# Mutating a nanobody against a BFD-like [2Fe-2S]-binding protein

The target, a BFD-like [2Fe-2S]-binding domain-containing protein from a Candidatus Rokubacteria bacterium: MSRTIDAEARRIPLVRIPGGPMPSRDAALIEDLLEGAPLCANCIVRGTGMQQRRLNEALPDLIGALRIASELGACGACLKQTVVHRLAPAA

The starting nanobody: QVQLQESGGGLVQPGGSLRLSCAASGRTSGIFSWSWFRQAPGKEREFVAVAVFVLGLKFYADSVQGRFTVSRDDAKNTVYLQMNSLKPEDTAVYYCAIEEEEEDGPFYDYWGQGTQVTVSA

Modelled complex:
């Protein structure tokens, strides 16, 4: 999937926050998407439009911060039975 | 663009061990996950194991948990399935599969040709 939002929408720069990495914006996009259902990595890519490099950076951060959990299950979008990621339950 | 070749199958007695290999060649930089599946005669293909190394995640089917282990060779694009305490019900063709990003797009599934494992007295 290479269809992206128009060029103006994509001109918002990826900003590296001092003392923090770029994944905070990517992490927010992923978390927003996961509010709907648990998703496999492929459907996260399709839903956010992010490249694998950004996914590989953001997902480990979210897992390490306990903001998402990963398990075997059905993807809420494509229905594939695979590794899915979901918002961690509130404490 | 990516090719997978399984190897290491064979005939083994119950209680024995085998190590399967899955070697990837071609454009391998976008591999996200490595999976093993198996298919016994007359049965549907079933999940065995998956590893997402960048996330530190590995999951196994209940029927193989504790007996099978996925690992990789850091210097090569090769993943292994170590199979211990083999049982006749493990008899199947074992397939390696990957999810791989093609040119900044979504991931696609790629499958190997399979390697036969036979567990028989």
């Amino acid at each position: 999937m290479s269809r992206t939002i128009d060029a103006e929408a994509r001109r918002i720069p990826l900003v590296r926050i001092p003392g923090g990495p770029m994944p905070s914006r990517d992490a927010a996009l992923i978390e927003d998407l996961l509010e709907g259902a648990p998703l496999c990595a492929n459907c996260i890519v399709r839903g956010t439009g992010m490249q694998q490099r950004r996914l590989n950076e953001a997902l480990p951060d979210l897992i390490g911060a306990l903001r998402i959990a990963s398990e075997l299950g059905a993807c809420g979008a494509c229905l594939k039975q695979t590794v899915v990621h979901r918002l961690a339950p509130a404490a | 663009q990516v090719q997978l070749q399984e190897s290491g199958g064979g005939l083994v007695q119950p209680g024995g061990s085998l190590r399967l290999s899955c070697a990837a060649s071609g454009r391998t930089s976008g591999i996200f996950s490595w999976s093993w599946f198996r298919q016994a005669p007359g049965k549907e293909r079933e999940f065995v194991a998956v590893a997402v190394f960048v996330l530190g995640l590995k999951f196994y089917a209940d029927s193989v948990q504790g007996r099978f282990t996925v690992s990789r060779d850091d210097a090569k694009n090769t993943v292994y399935l170590q199979m211990n305490s083999l049982k006749p019900e493990d008899t199947a063709v074992y397939y390696c599969a990957i999810e791989e990003e093609e040119e900044d797009g979504p991931f696609y599934d790629y499958w190997g040709q399979g390697t036969q494992v036979t567990v028989s007295a």

The target's site combined a helical face, including A41, N42, V45, Q52, L55, N56, L59, P60 and I63, with strand residues such as S70, E71, L72, K80 and V83. Numbering is sequential along each chain, not an antibody scheme.

All structures and binding outcomes here are computed predictions, not measurements. Each mutant was compared with the baseline, meaning the best design up to that point.

## 1. Position 107, F to V

Changing F to V at position 107 weakened predicted binding sharply. This CDR3 ring had rested against target A41, N42, V45, Q52 and L55, with a backbone hydrogen bond to N42. The mutant had no reliable pose, perhaps because valine could not cover that broad patch.

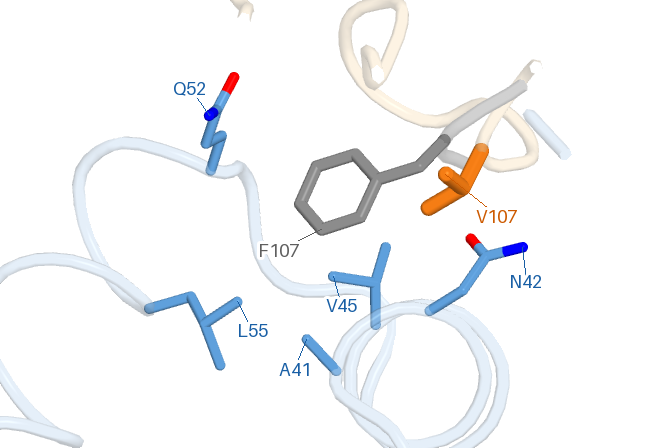
F to V at position 107, overlaid on the baseline pose near A41, N42, V45, Q52 and L55, with the old side chain gray, the new orange and target residues blue. Each close-up shows one of several predicted models, with close polar atoms joined by dashes; only those that persist from model to model count as bonds in the text.

## 2. Position 99, E to W

The verdict on E to W at position 99 was probably a much worse binder. In CDR3, E99 had formed a salt bridge with target K80. The model could not place the mutant confidently; the bulky indole may have fitted poorly there.

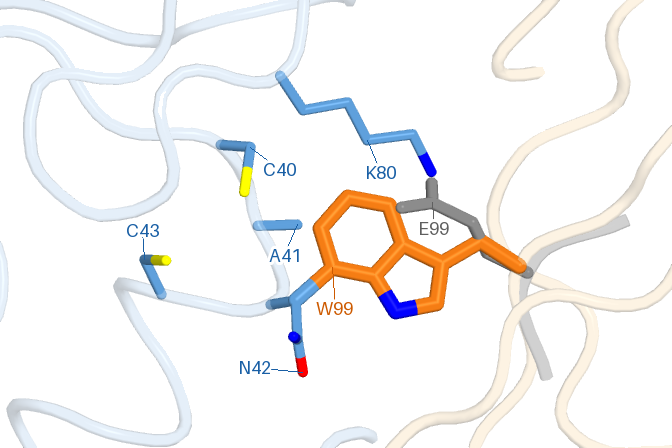
E to W at position 99, with target C40, A41, N42, C43 and K80.

## 3. Position 54, V to P

With V to P at position 54, the nanobody seemed in the model to bind far less strongly. The CDR2 valine had touched target N56, and no dependable pose remained. Proline restricts the backbone and may have distorted the loop.

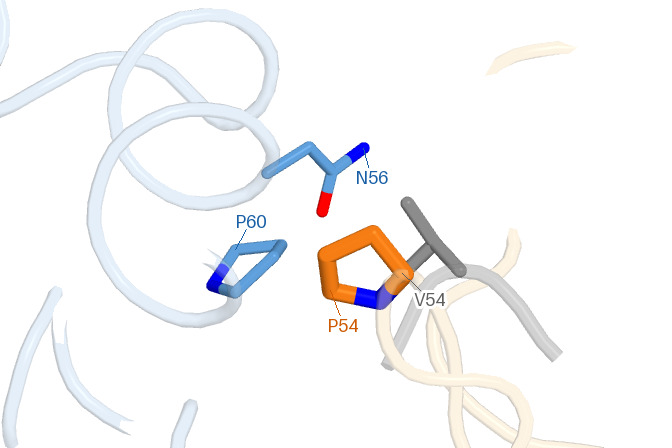
V to P at position 54, overlaid on the baseline pose near target N56 and P60.

## 4. Position 57, L to E

Per the model, L to E at position 57 probably impaired recognition severely. This CDR2 leucine had lain against target S70, and the mutant's placement was uncertain. A charge may have been costly so near the interface.

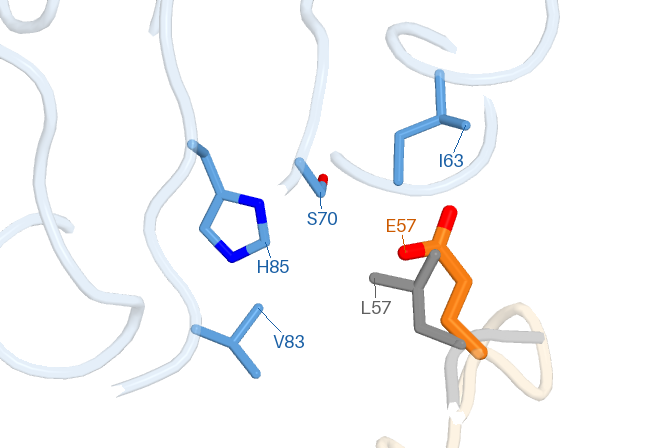
L to E at position 57, overlaid on the baseline pose near target I63, S70, V83 and H85.

## 5. Position 59, F to L

The nanobody carrying F to L at position 59 fell far below the baseline in predicted binding. The CDR2 ring had spanned target E71, L72 and V83. No trustworthy pose emerged, suggesting that hydrophobicity alone could not replace a flat ring.

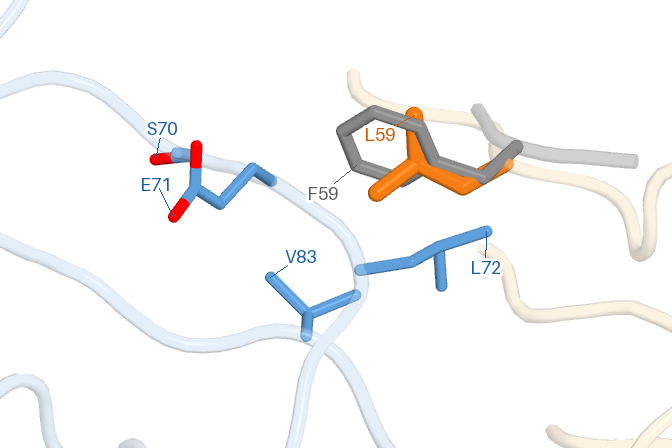
F to L at position 59, with target S70, E71, L72 and V83.

## 6. Position 55, L to W

Swapping L to W at position 55 greatly weakened modelled binding. In CDR2, the leucine had nestled against the nonpolar target residues L59, P60 and I63. The mutant found no convincing pose, plausibly because tryptophan was too large.

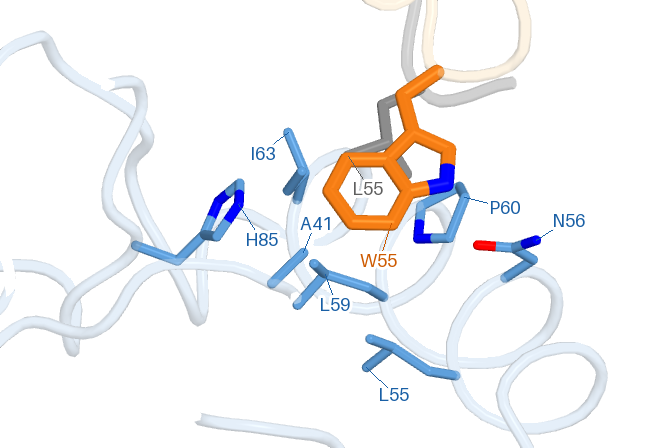
L to W at position 55, with target A41, L55, N56, L59, P60, I63 and H85.

## 7. Position 30, G to L

G to L at position 30 came out as probably a far poorer binder. The backbone of this CDR1 glycine had hydrogen-bonded to target Q52. The mutant's pose was unresolved; a side chain may have blocked that close approach or disfavored the loop's shape.

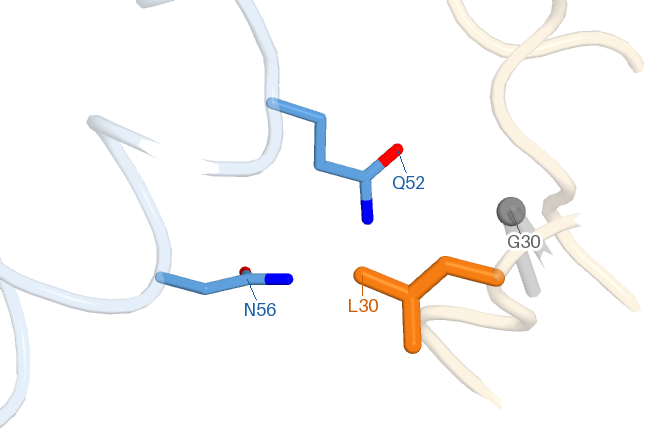
G to L at position 30, with target Q52 and N56.

## 8. Position 57, L to K

The mutant with L to K at position 57 appeared to bind much less strongly in the model. No credible pose replaced the one with leucine against target S70. With glutamate faring similarly, the likely problem was exchanging a nonpolar residue for either charge.

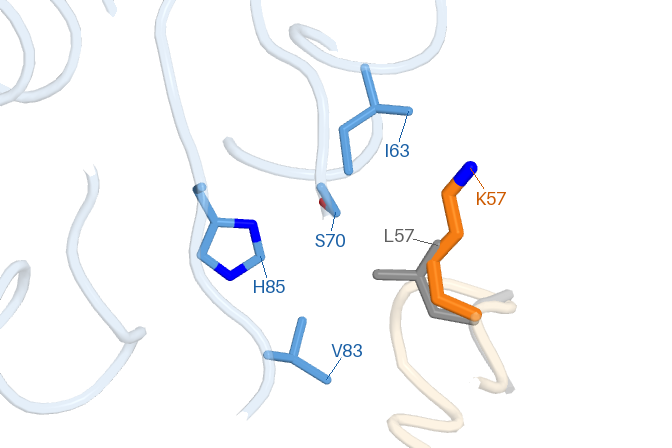
L to K at position 57, with target I63, S70, V83 and H85.

## 9. Position 32, F to W

According to the model, F to W at position 32 probably enhanced recognition. The CDR1 phenylalanine had touched target A41 and L55; tryptophan kept both and reached Q52 and L59. The wider ring seemingly filled the helical face better, although binder L57 lost target S70 and binder F107 lost target L55. This became the baseline.

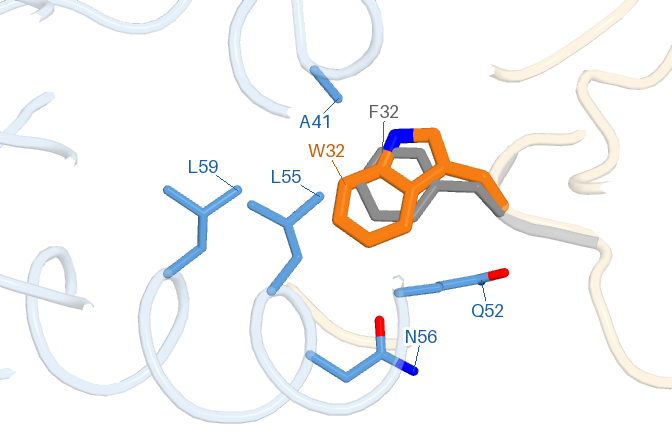
F to W at position 32, with target A41, Q52, L55, N56 and L59.

## 10. Position 59, F to K

Carrying F to K at position 59, the nanobody underperformed the baseline in predicted binding. Lysine still touched target L72 but gave up E71 and V83. Binder L57 picked up V83, while binder W32 and D104 lost target Q52 and Q51, respectively. As with leucine, the ring's coverage seemed to be missed.

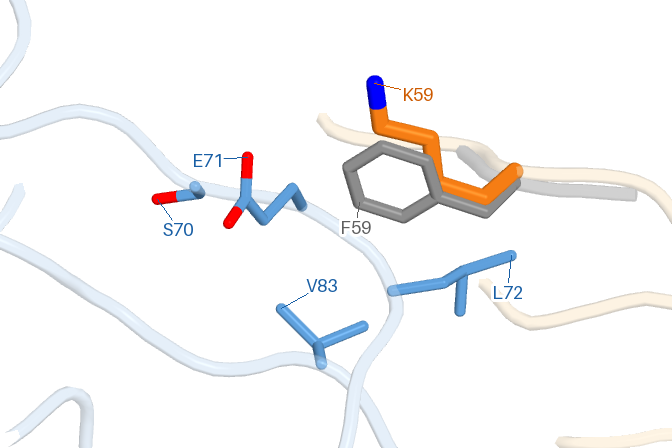
F to K at position 59, with target S70, E71, L72 and V83.

## 11. Position 99, E to Y

Changing E to Y at position 99 strengthened predicted binding. The salt bridge gave way to packing against target N42 and K80, so that charge pair was dispensable. Tyrosine's slimmer ring may have fitted where tryptophan's did not.

Elsewhere, binder V52 gained target V83 and binder F107 gained V45. Binder E101 lost a hydrogen bond to the target's Q52 backbone, and binder D104 and P106 left target Q51 and R46. The mutation was carried forward alongside W32.

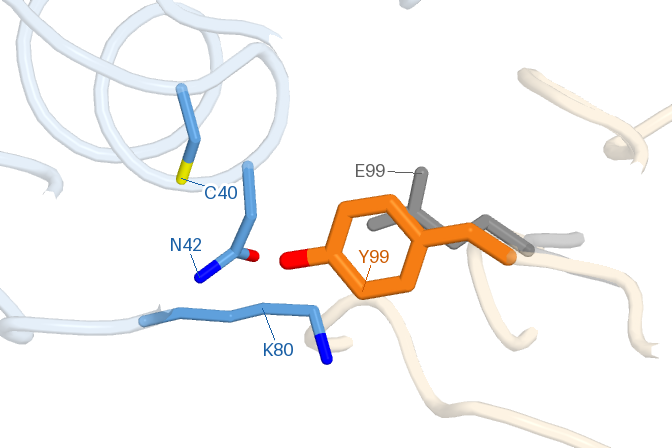
E to Y at position 99, with target C40, N42 and K80.

## 12. Position 100, E to R

The call on E to R at position 100 was probably a better binder. Neither side chain at this CDR3 position touched the target consistently, so contacts did not explain the gain. R100 joined the baseline.

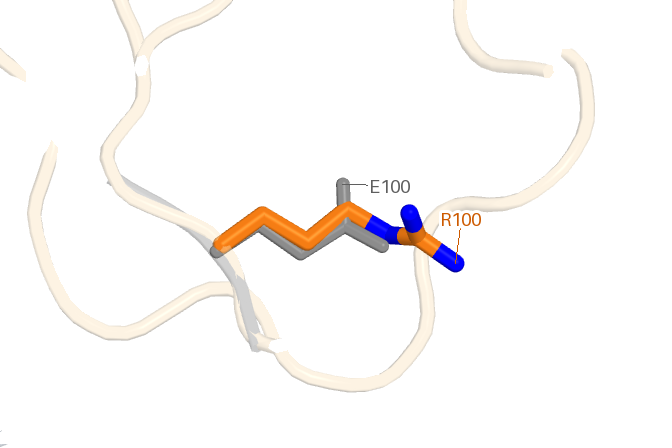
E to R at position 100, with no target residue close enough to draw.

## 13. Position 54, V to P

Retried on the updated baseline, V to P at position 54 seemed to give far weaker modelled binding. Valine had still been touching target N56, and proline again left no reliable pose. The accumulated mutations apparently did not help CDR2 accommodate it.

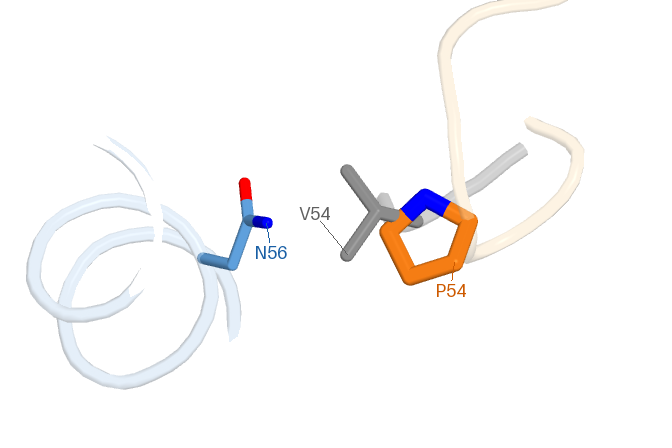
V to P at position 54, overlaid on the baseline pose near target N56.

## 14. Position 107, F to R

In the model, F to R at position 107 probably damaged recognition badly. Phenylalanine had covered target A41, N42 and V45, with its backbone bonded to N42. The mutant could not be positioned confidently; flexible, charged arginine presumably suited this partly nonpolar patch poorly.

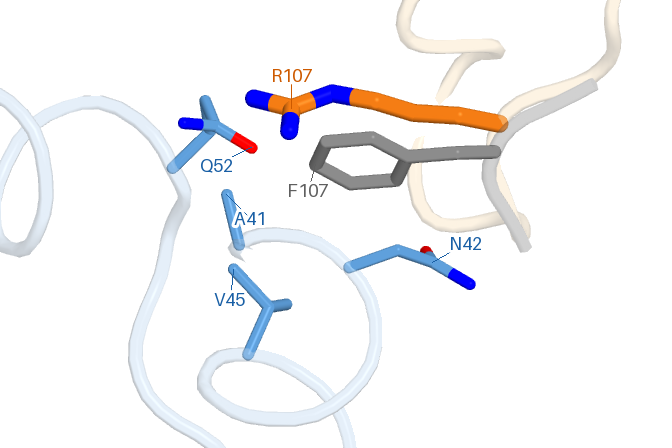
F to R at position 107, with target A41, N42, V45 and Q52.

## 15. Position 109, D to E

The nanobody with D to E at position 109 trailed the baseline widely in predicted binding. Yet this CDR3 residue kept its salt bridge to target K80.

Binder Y99 gained a hydrogen bond to K80 but lost target N42, and binder E101 traded its hydrogen bond to target Q52 for packing. Binder P106 gained target R46, while binder V52 lost V83. The extra methylene may have shifted the loop, though these changes did not clearly explain so large a drop.

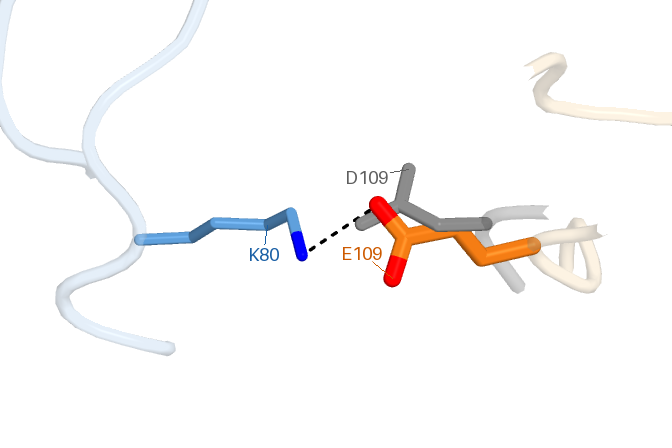
D to E at position 109, with target K80.

## 16. Position 55, L to E

Going from L to E at position 55 cut predicted binding steeply. Leucine had sat against target L59, P60 and I63, and the mutant had no dependable pose. Those nonpolar residues would offer a carboxylate little compensation for losing water.

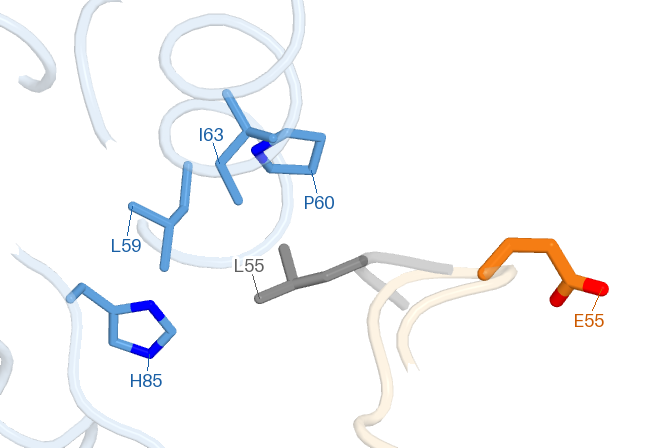
L to E at position 55, overlaid on the baseline pose near target L59, P60, I63 and H85.

## 17. Position 107, F to I

F to I at position 107 was rated as probably a much weaker binder. The ring had lain across target A41, N42 and V45, whereas isoleucine yielded no convincing pose. Together with valine and arginine, this suggested a need for aromatic shape as well as hydrophobicity.

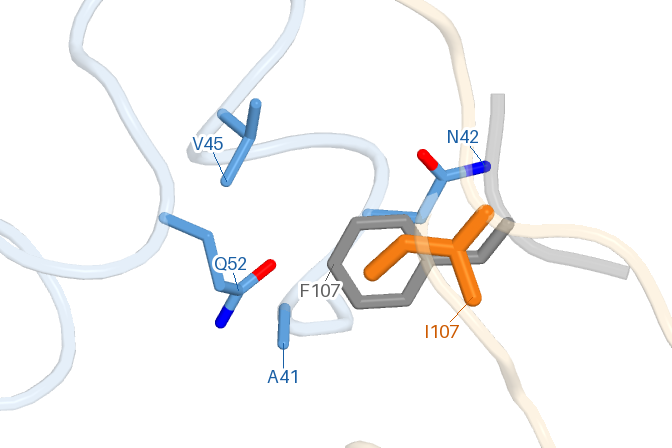
F to I at position 107, with target A41, N42, V45 and Q52.

## What this target wants from a binder

The best design came from mutant 12 and combined W32, Y99 and R100. It had a confidently modelled interface and far better predicted binding than the start.

Its sequence: QVQLQESGGGLVQPGGSLRLSCAASGRTSGIWSWSWFRQAPGKEREFVAVAVFVLGLKFYADSVQGRFTVSRDDAKNTVYLQMNSLKPEDTAVYYCAIYREEEDGPFYDYWGQGTQVTVSA

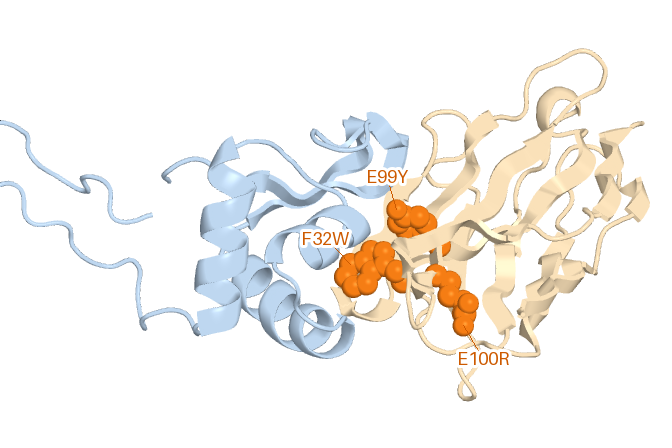
The final complex, with the target pale blue, the binder pale orange and side chains that differ from the start as orange spheres.

The predictions favored well-fitted aromatics on the binder: W32 against target A41, Q52, L55 and L59; F107 against A41, N42 and V45; Y99 against N42 and K80; and F59 against E71, L72 and V83. Binder F47, V50 and V52 also touched the target's strands but were never varied.

They also favored keeping the binder's G30 for its approach to target Q52, V54 against N56, L55 against the nonpolar L59, P60 and I63, and the short acid D109 opposite K80. Arginine was preferred to glutamate at binder position 100, for reasons unknown.

The changes to avoid, by these predictions, were removing the ring at 59 or 107, charges at 55 or 57, tryptophan at 55 or 99, leucine at 30, proline at 54 and a longer acid at 109.